User: The target is a DUF3570 domain-containing protein from Bacteroidota.

Target sequence: MSTPFQRVYFFDSSPALGTPGQLGTALAEVLPRLRYKYPASLRLTYYATDLVQLRGFYRFYNDNFGIRAHTFELEAPVKVSAFFTLYPFYRYHTQTAADYFAPYLAHSVTNEFYTSDYDLSAFSAHKAGLGLRYAPLYGLGRFKVPFGSRITKFKSLDLRYGYYRQSTGLTANVVSFDLAFVMP

Starting minibinder sequence: EEHESLYKARLTIEWEKKDGEKKEDDLEKAFKVFKISLKKLFKKFFLFVSKDDDHHGHGVHEVEVYIKVR

Computed backbone of the complex, before any changes:
Amino acid sequence: MSTPFQRVYFFDSSPALGTPGQLGTALAEVLPRLRYKYPASLRLTYYATDLVQLRGFYRFYNDNFGIRAHTFELEAPVKVSAFFTLYPFYRYHTQTAADYFAPYLAHSVTNEFYTSDYDLSAFSAHKAGLGLRYAPLYGLGRFKVPFGSRITKFKSLDLRYGYYRQSTGLTANVVSFDLAFVMP
Amino acid sequence: EEHESLYKARLTIEWEKKDGEKKEDDLEKAFKVFKISLKKLFKKFFLFVSKDDDHHGHGVHEVEVYIKVR
């Protein structure tokens, strides 16, 4: 993986692609320098029992690239013991394409801004998975940080696995690892 | 003058695959990605904690390293 960005491809070395019969060359994407993002979200928690919660999340997102997105997440933490919580989760996401997005070889040669980054395309996506939290009442231990005499108390450790599928045909296995500490 | 802060560090690795694409099994590359990602997380976390020398109130401080592997 030597390139962090998806390339926008023209068969011409210039943005003025349109010479009849001439193959273009690859060009890097060009996007506006500033991006203004306008999220609004709602999070709700329902305590179904002393041991089971239902957590819902919704986010509306809008930006000046023309992307409008909706994200829904549902999570059901279950306290399976004094120190362990198991939480299945599900996430649904849908978005419009950025104004400057087009598939490979579909860009107009006159466009000032263009990209073929499929993260900026229109798509829907599902992610489902399971998380485990270890949070003992007394922590796992105490330790000093390397650059001082502060005492650090371990609070919790989370491990999450999710399977992700996007309407574009992209899939992914997603692993997350979370540590939480308390310091004076 | 006692106060405490909560610090969270999250590492997320996403192993991507396109539909119909056969991806070579490569545990060595997966382990290398994991090691590099952990180093980035701890570097970011230590920098974040060291910048907390002027912070005197309760707070929640979070850092994340998110890695996509194609």

Advisor: Every structure described here, and every gain, loss or lack of change in binding, is a computational estimate rather than a measurement.

User: Does the binder mutation E4->G weaken binding?

Advisor: Yes, it is predicted to weaken it greatly. Binder E4 sits in a loop and rests against target V182 and M183, whereas the variant cannot be placed reliably on the target. Glycine removes the side chain and frees the backbone, which may unsettle this end of the interface.

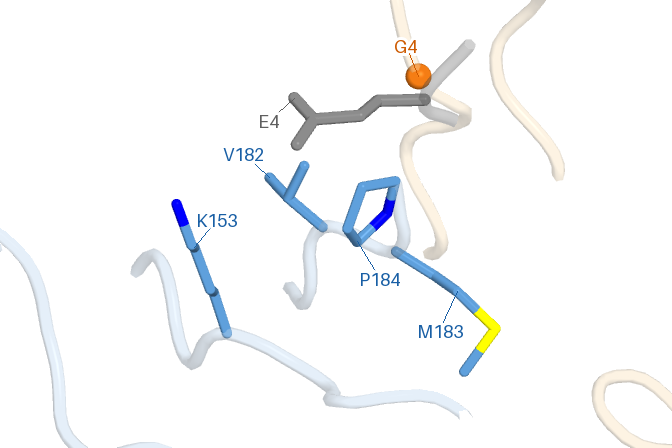
E4->G near target K153, V182, M183 and P184, with the old side chain gray, the new one orange and target residues blue. Only one of the repeated predictions is pictured each time, with dashes for its possible hydrogen bonds; the text counts only contacts that most of the models share.

User: Can you tell me how binding shifts, if at all, with S50->L?

Advisor: It shows no real shift in the prediction. S50, on the binder's helix, touches target F147, but leucine finds no lasting contact, so its extra hydrophobic surface apparently goes unused. The starting design remains the running best.

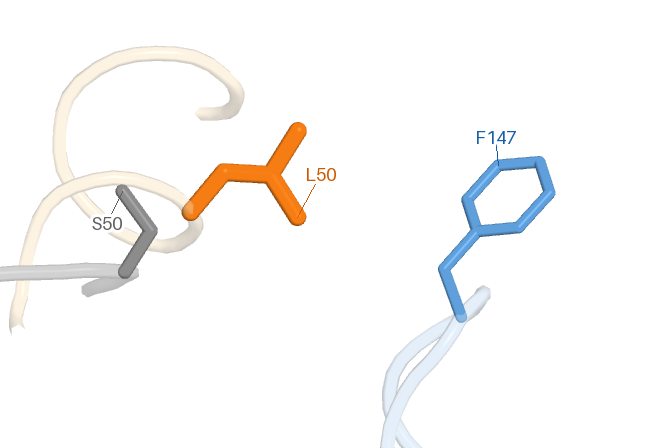
S50->L beside target F147.

User: Does the T12->I variant hold on to the target more tightly?

Advisor: Seemingly yes, its predicted grip improves. T12, on the binder's first strand, hydrogen-bonds to target S176, while isoleucine only grazes V174, V175 and S176. Elsewhere, binder L6 and F46 pick up target K155 and F147, and binder E14 loses target A172. The local contacts do not explain the gain, though isoleucine's liking for strands may contribute. This variant becomes the running best.

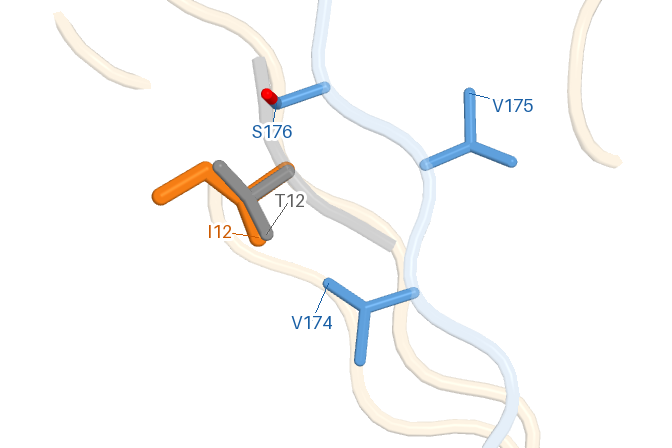
T12->I beside target V174, V175 and S176.

User: Evaluate the effect of L38->F on affinity.

Advisor: Predicted affinity decreases. Both side chains reach from the binder's helix to target F177, but with phenylalanine, binder F42 loses target L179, among other shifts. The larger ring may crowd its neighbors, so leucine stays.

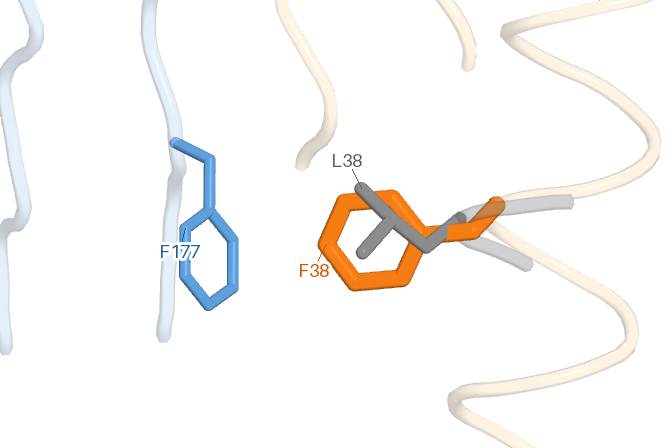
L38->F beside target F177.

User: Does F45->A weaken binding?

Advisor: Yes, severely, according to the prediction. F45 on the binder's helix lies against target F181, and with alanine no dependable complex emerges. A methyl group probably leaves too much of that hydrophobic surface uncovered.

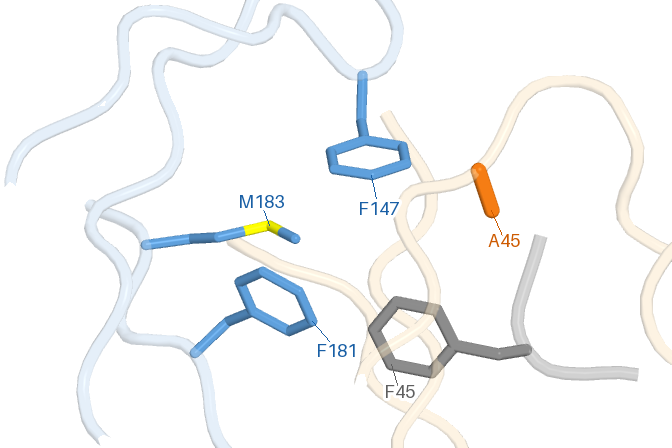
F45->A, laid onto the earlier design's pose, with target F147, F181 and M183.

User: How does binding shift, if at all, with L11->F?

Advisor: It shifts sharply downward in the model. Binder strand residue 11 keeps its backbone hydrogen bond with target F177, and the new ring adds side-chain contact there. However, binder L38 loses target F177 and binder F42 loses target L179. The ring seems to displace the helix, a cost that new contacts elsewhere do not repay.

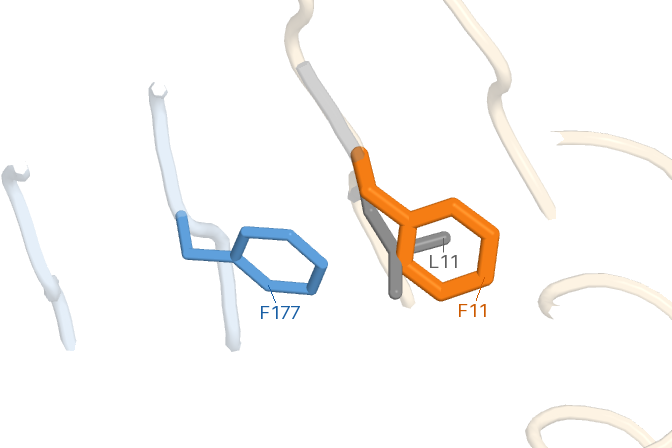
L11->F beside target F177.

User: Does the F42->E variant hold the target more tightly?

Advisor: Seemingly not; its predicted grip loosens drastically. F42 on the binder's helix covers target L179, and the glutamate variant has no convincing bound arrangement. Burying a charge against leucine is likely to be costly.

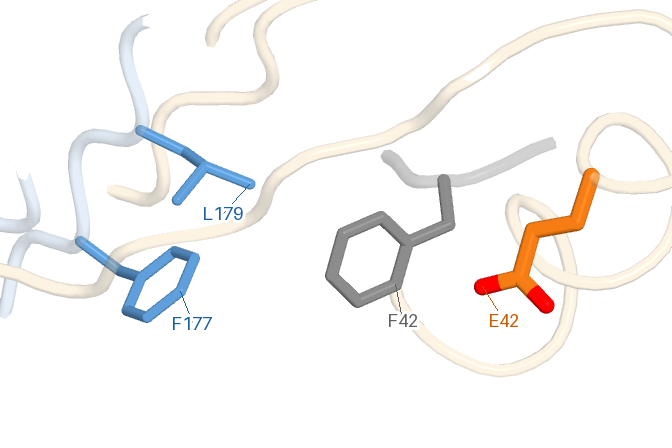
F42->E, laid onto the earlier design's pose, with target F177 and L179.

User: Evaluate the effect of F42->V on affinity.

Advisor: Computed affinity decreases, though less than with glutamate. Valine makes no persistent contact where phenylalanine meets target L179, and binder L38 also loses target F177. Being hydrophobic appears insufficient here without the reach of a larger side chain.

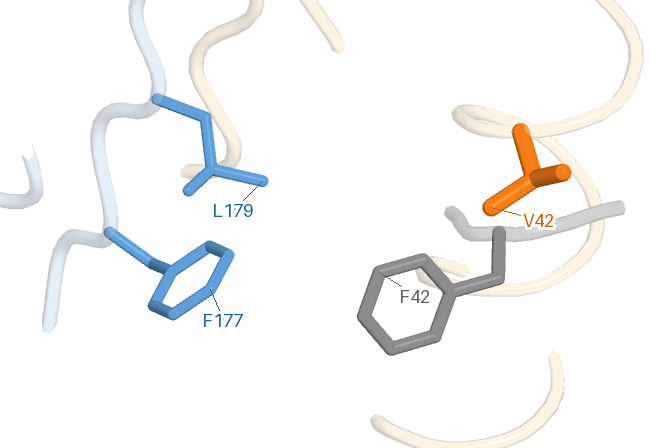
F42->V near target F177 and L179.

User: Does Y7->E weaken binding?

Advisor: Yes, it is expected to. Glutamate keeps the binder strand's backbone bond with target F181 and its contact with M183, but loses tyrosine's hydrogen bond to target R150. Binder E4 and F42 also lose target M183 and L179, respectively. A charged group may suit this largely nonpolar patch poorly.

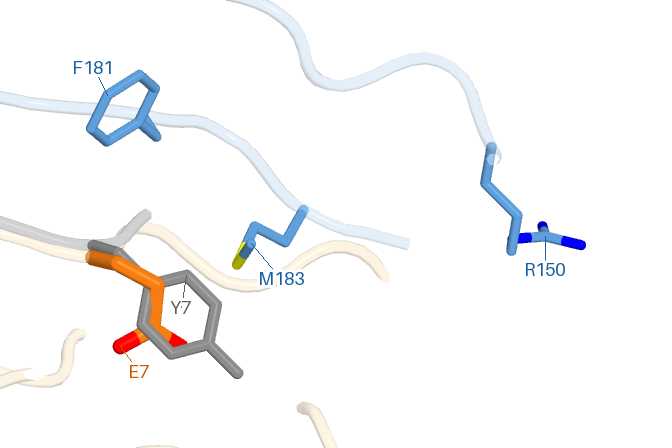
Y7->E near target R150, F181 and M183.

User: What shift in binding, if any, comes with A9->L?

Advisor: The predicted shift is upward. Binder A9 offers only a backbone bond with target L179; leucine keeps it and nestles against target L179 and F181. Binder Y7 and L41 also gain target F181 and F177, although binder E4 and L6 lose target M183 and K155. Leucine plausibly fills space that alanine leaves empty. It joins T12->I in the running best.

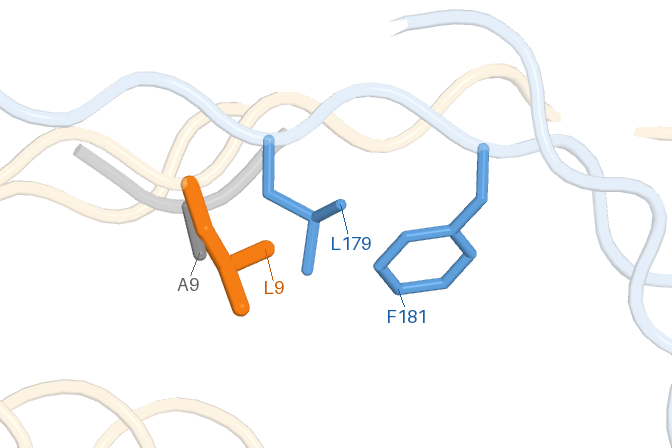
A9->L beside target L179 and F181.

User: Does the D19->P variant grip the target more tightly?

Advisor: Seemingly not; its modelled grip stays similar. Binder D19, in a loop, forms a backbone bond with target G169. Proline, which has no amide hydrogen, loses that bond but touches target G169 and L170. Binder K17 also loses a hydrogen bond to target T171, while binder F45 gains target M183. These changes may offset one another, and the running best stands.

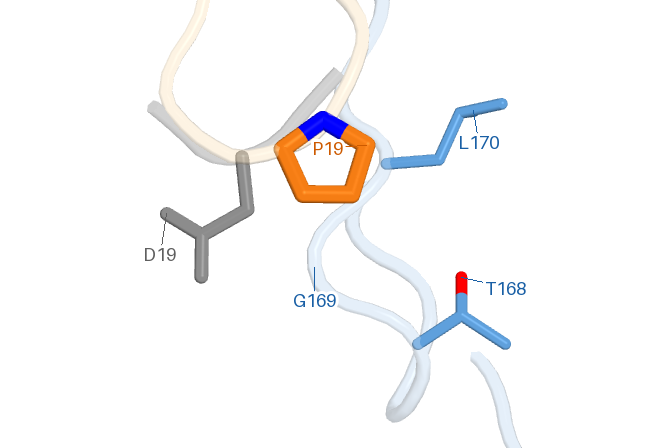
D19->P near target T168, G169 and L170.

User: Evaluate the effect of F45->Y on affinity.

Advisor: Predicted affinity falls steeply. Binder F45 contacts target F181, yet adding just a hydroxyl leaves no trustworthy binding mode. Together with the alanine result, this suggests a snug, nonpolar site that needs filling but cannot accommodate an extra polar group.

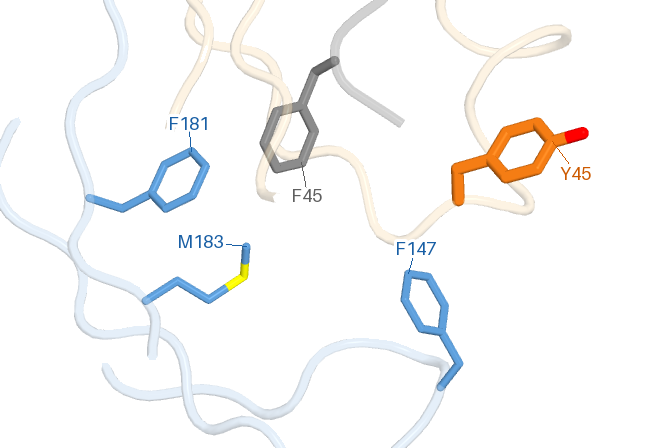
F45->Y, laid onto the earlier design's pose, with target F147, F181 and M183.

User: Does W15->F weaken binding?

Advisor: No, binding looks unaffected in the prediction. Phenylalanine keeps the binder strand's backbone bond with target N173 but loses tryptophan's contact with target V175, which therefore seems to matter little. The running best keeps W15.

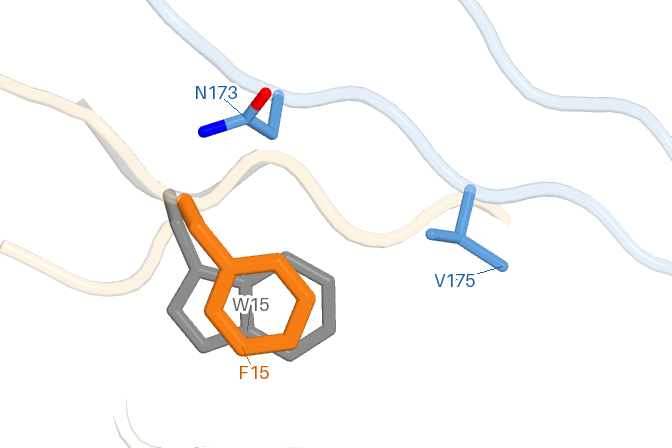
W15->F near target N173 and V175.

User: Can you tell me whether binding shifts with E16->Q?

Advisor: It is not predicted to shift appreciably. Either side chain on the binder's strand leans against target L170, so the charge appears unimportant. The mutation is not carried forward.

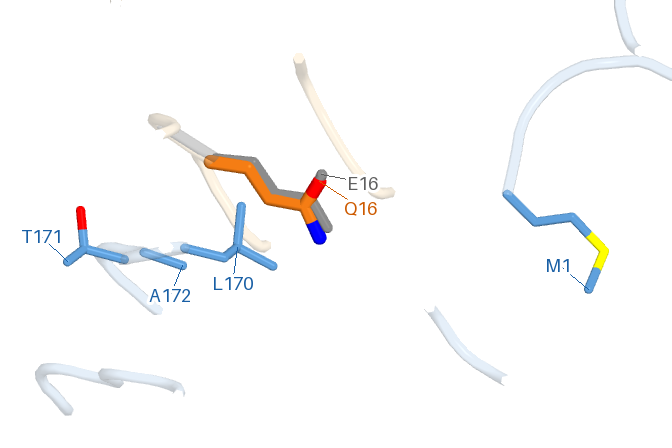
E16->Q near target M1, L170, T171 and A172.

User: Does the F42->N variant hold on more tightly?

Advisor: Seemingly not; its computed grip is far looser. Binder F42's contact with target L179 gives way to a complex that cannot be modelled with confidence. Asparagine is uncharged, so the results at this position point to a need for both bulk and nonpolar character.

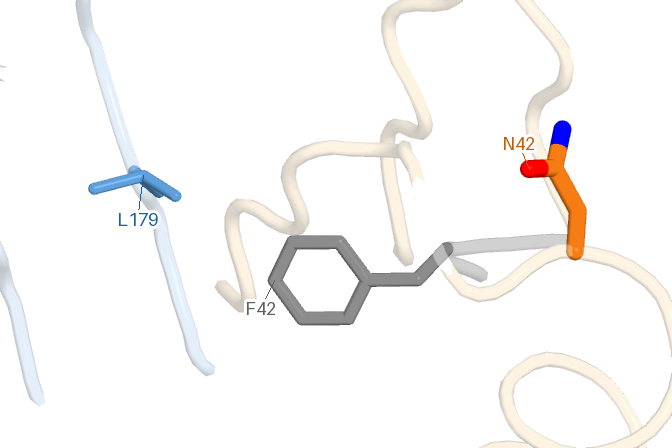
F42->N, laid onto the earlier design's pose, with target L179.

User: Evaluate the effect of F34->V on affinity.

Advisor: There is no discernible effect on predicted affinity. F34 on the binder's helix touches target F177, while valine has no consistent partner. Binder L38 and L41 may cover that target ring well enough. The running best is unchanged.

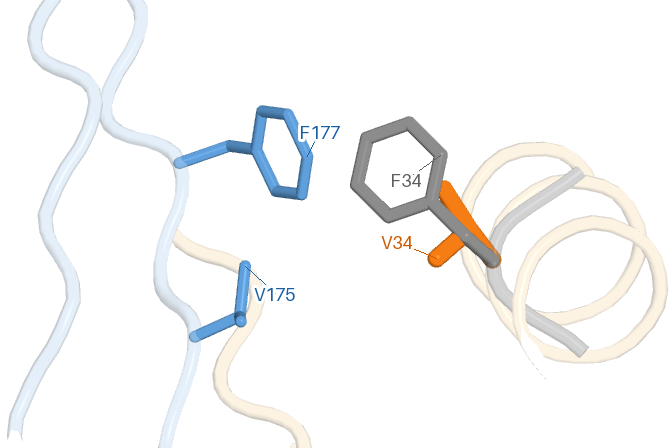
F34->V near target V175 and F177.

User: Does Y7->F weaken binding?

Advisor: No, predicted binding stays about level. Phenylalanine preserves the binder's backbone bond with target F181 and its side-chain contacts with target F181 and M183. The hydroxyl looks dispensable in this design, and the glutamate result suggests the ring matters more. The running best keeps Y7.

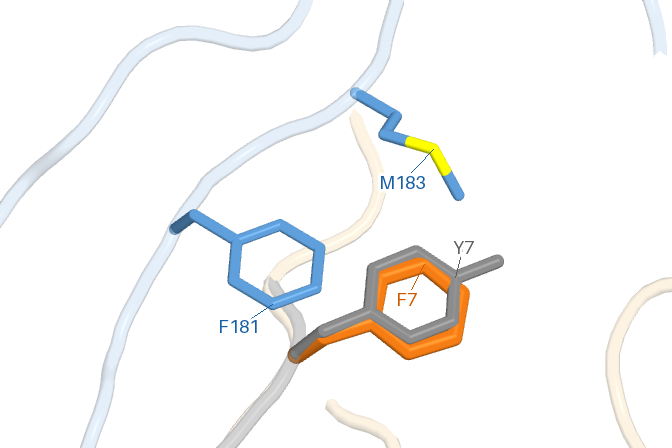
Y7->F beside target F181 and M183.

User: Which design is best overall, and what does this target want from a binder?

Advisor: The best carries T12->I and A9->L. It is predicted to bind far better than the start, with a confidently modelled interface.

Final sequence: EEHESLYKLRLIIEWEKKDGEKKEDDLEKAFKVFKISLKKLFKKFFLFVSKDDDHHGHGVHEVEVYIKVR

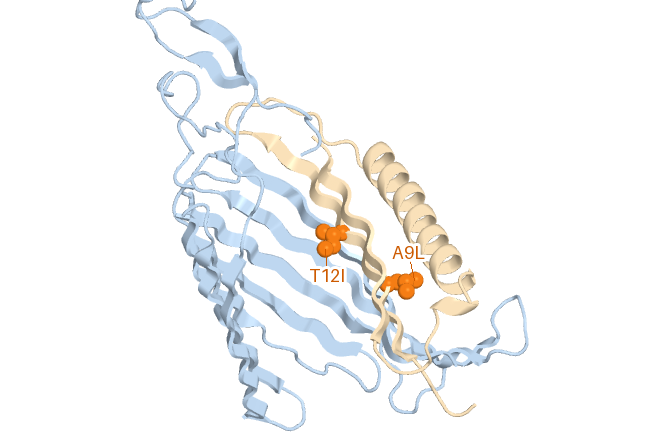
The final complex, with the target pale blue, the binder pale orange and the side chains that differ from the start as orange spheres.

The predictions favor a binder strand that pairs backbone to backbone with the target, through binder S5, Y7, L9, L11, I13, W15 and K17, alongside a helix covering target F177, L179, F181 and M183.

On the strand, they favor an aromatic ring at binder position 7, leucine at 9 and 11, and isoleucine over threonine at 12. On the helix, they favor leucine at 38 and phenylalanine at 42 and 45. Binder E4 is worth keeping and forms a salt bridge with target K153 in the final model. Binder R10 pairs with target D178, though its contribution is untested. Binder positions 15, 16, 19, 34 and 50 tolerate the substitutions tried.

The predictions argue against glycine at binder position 4, glutamate at 7, phenylalanine at 11 or 38, and smaller or more polar side chains at 42 and 45.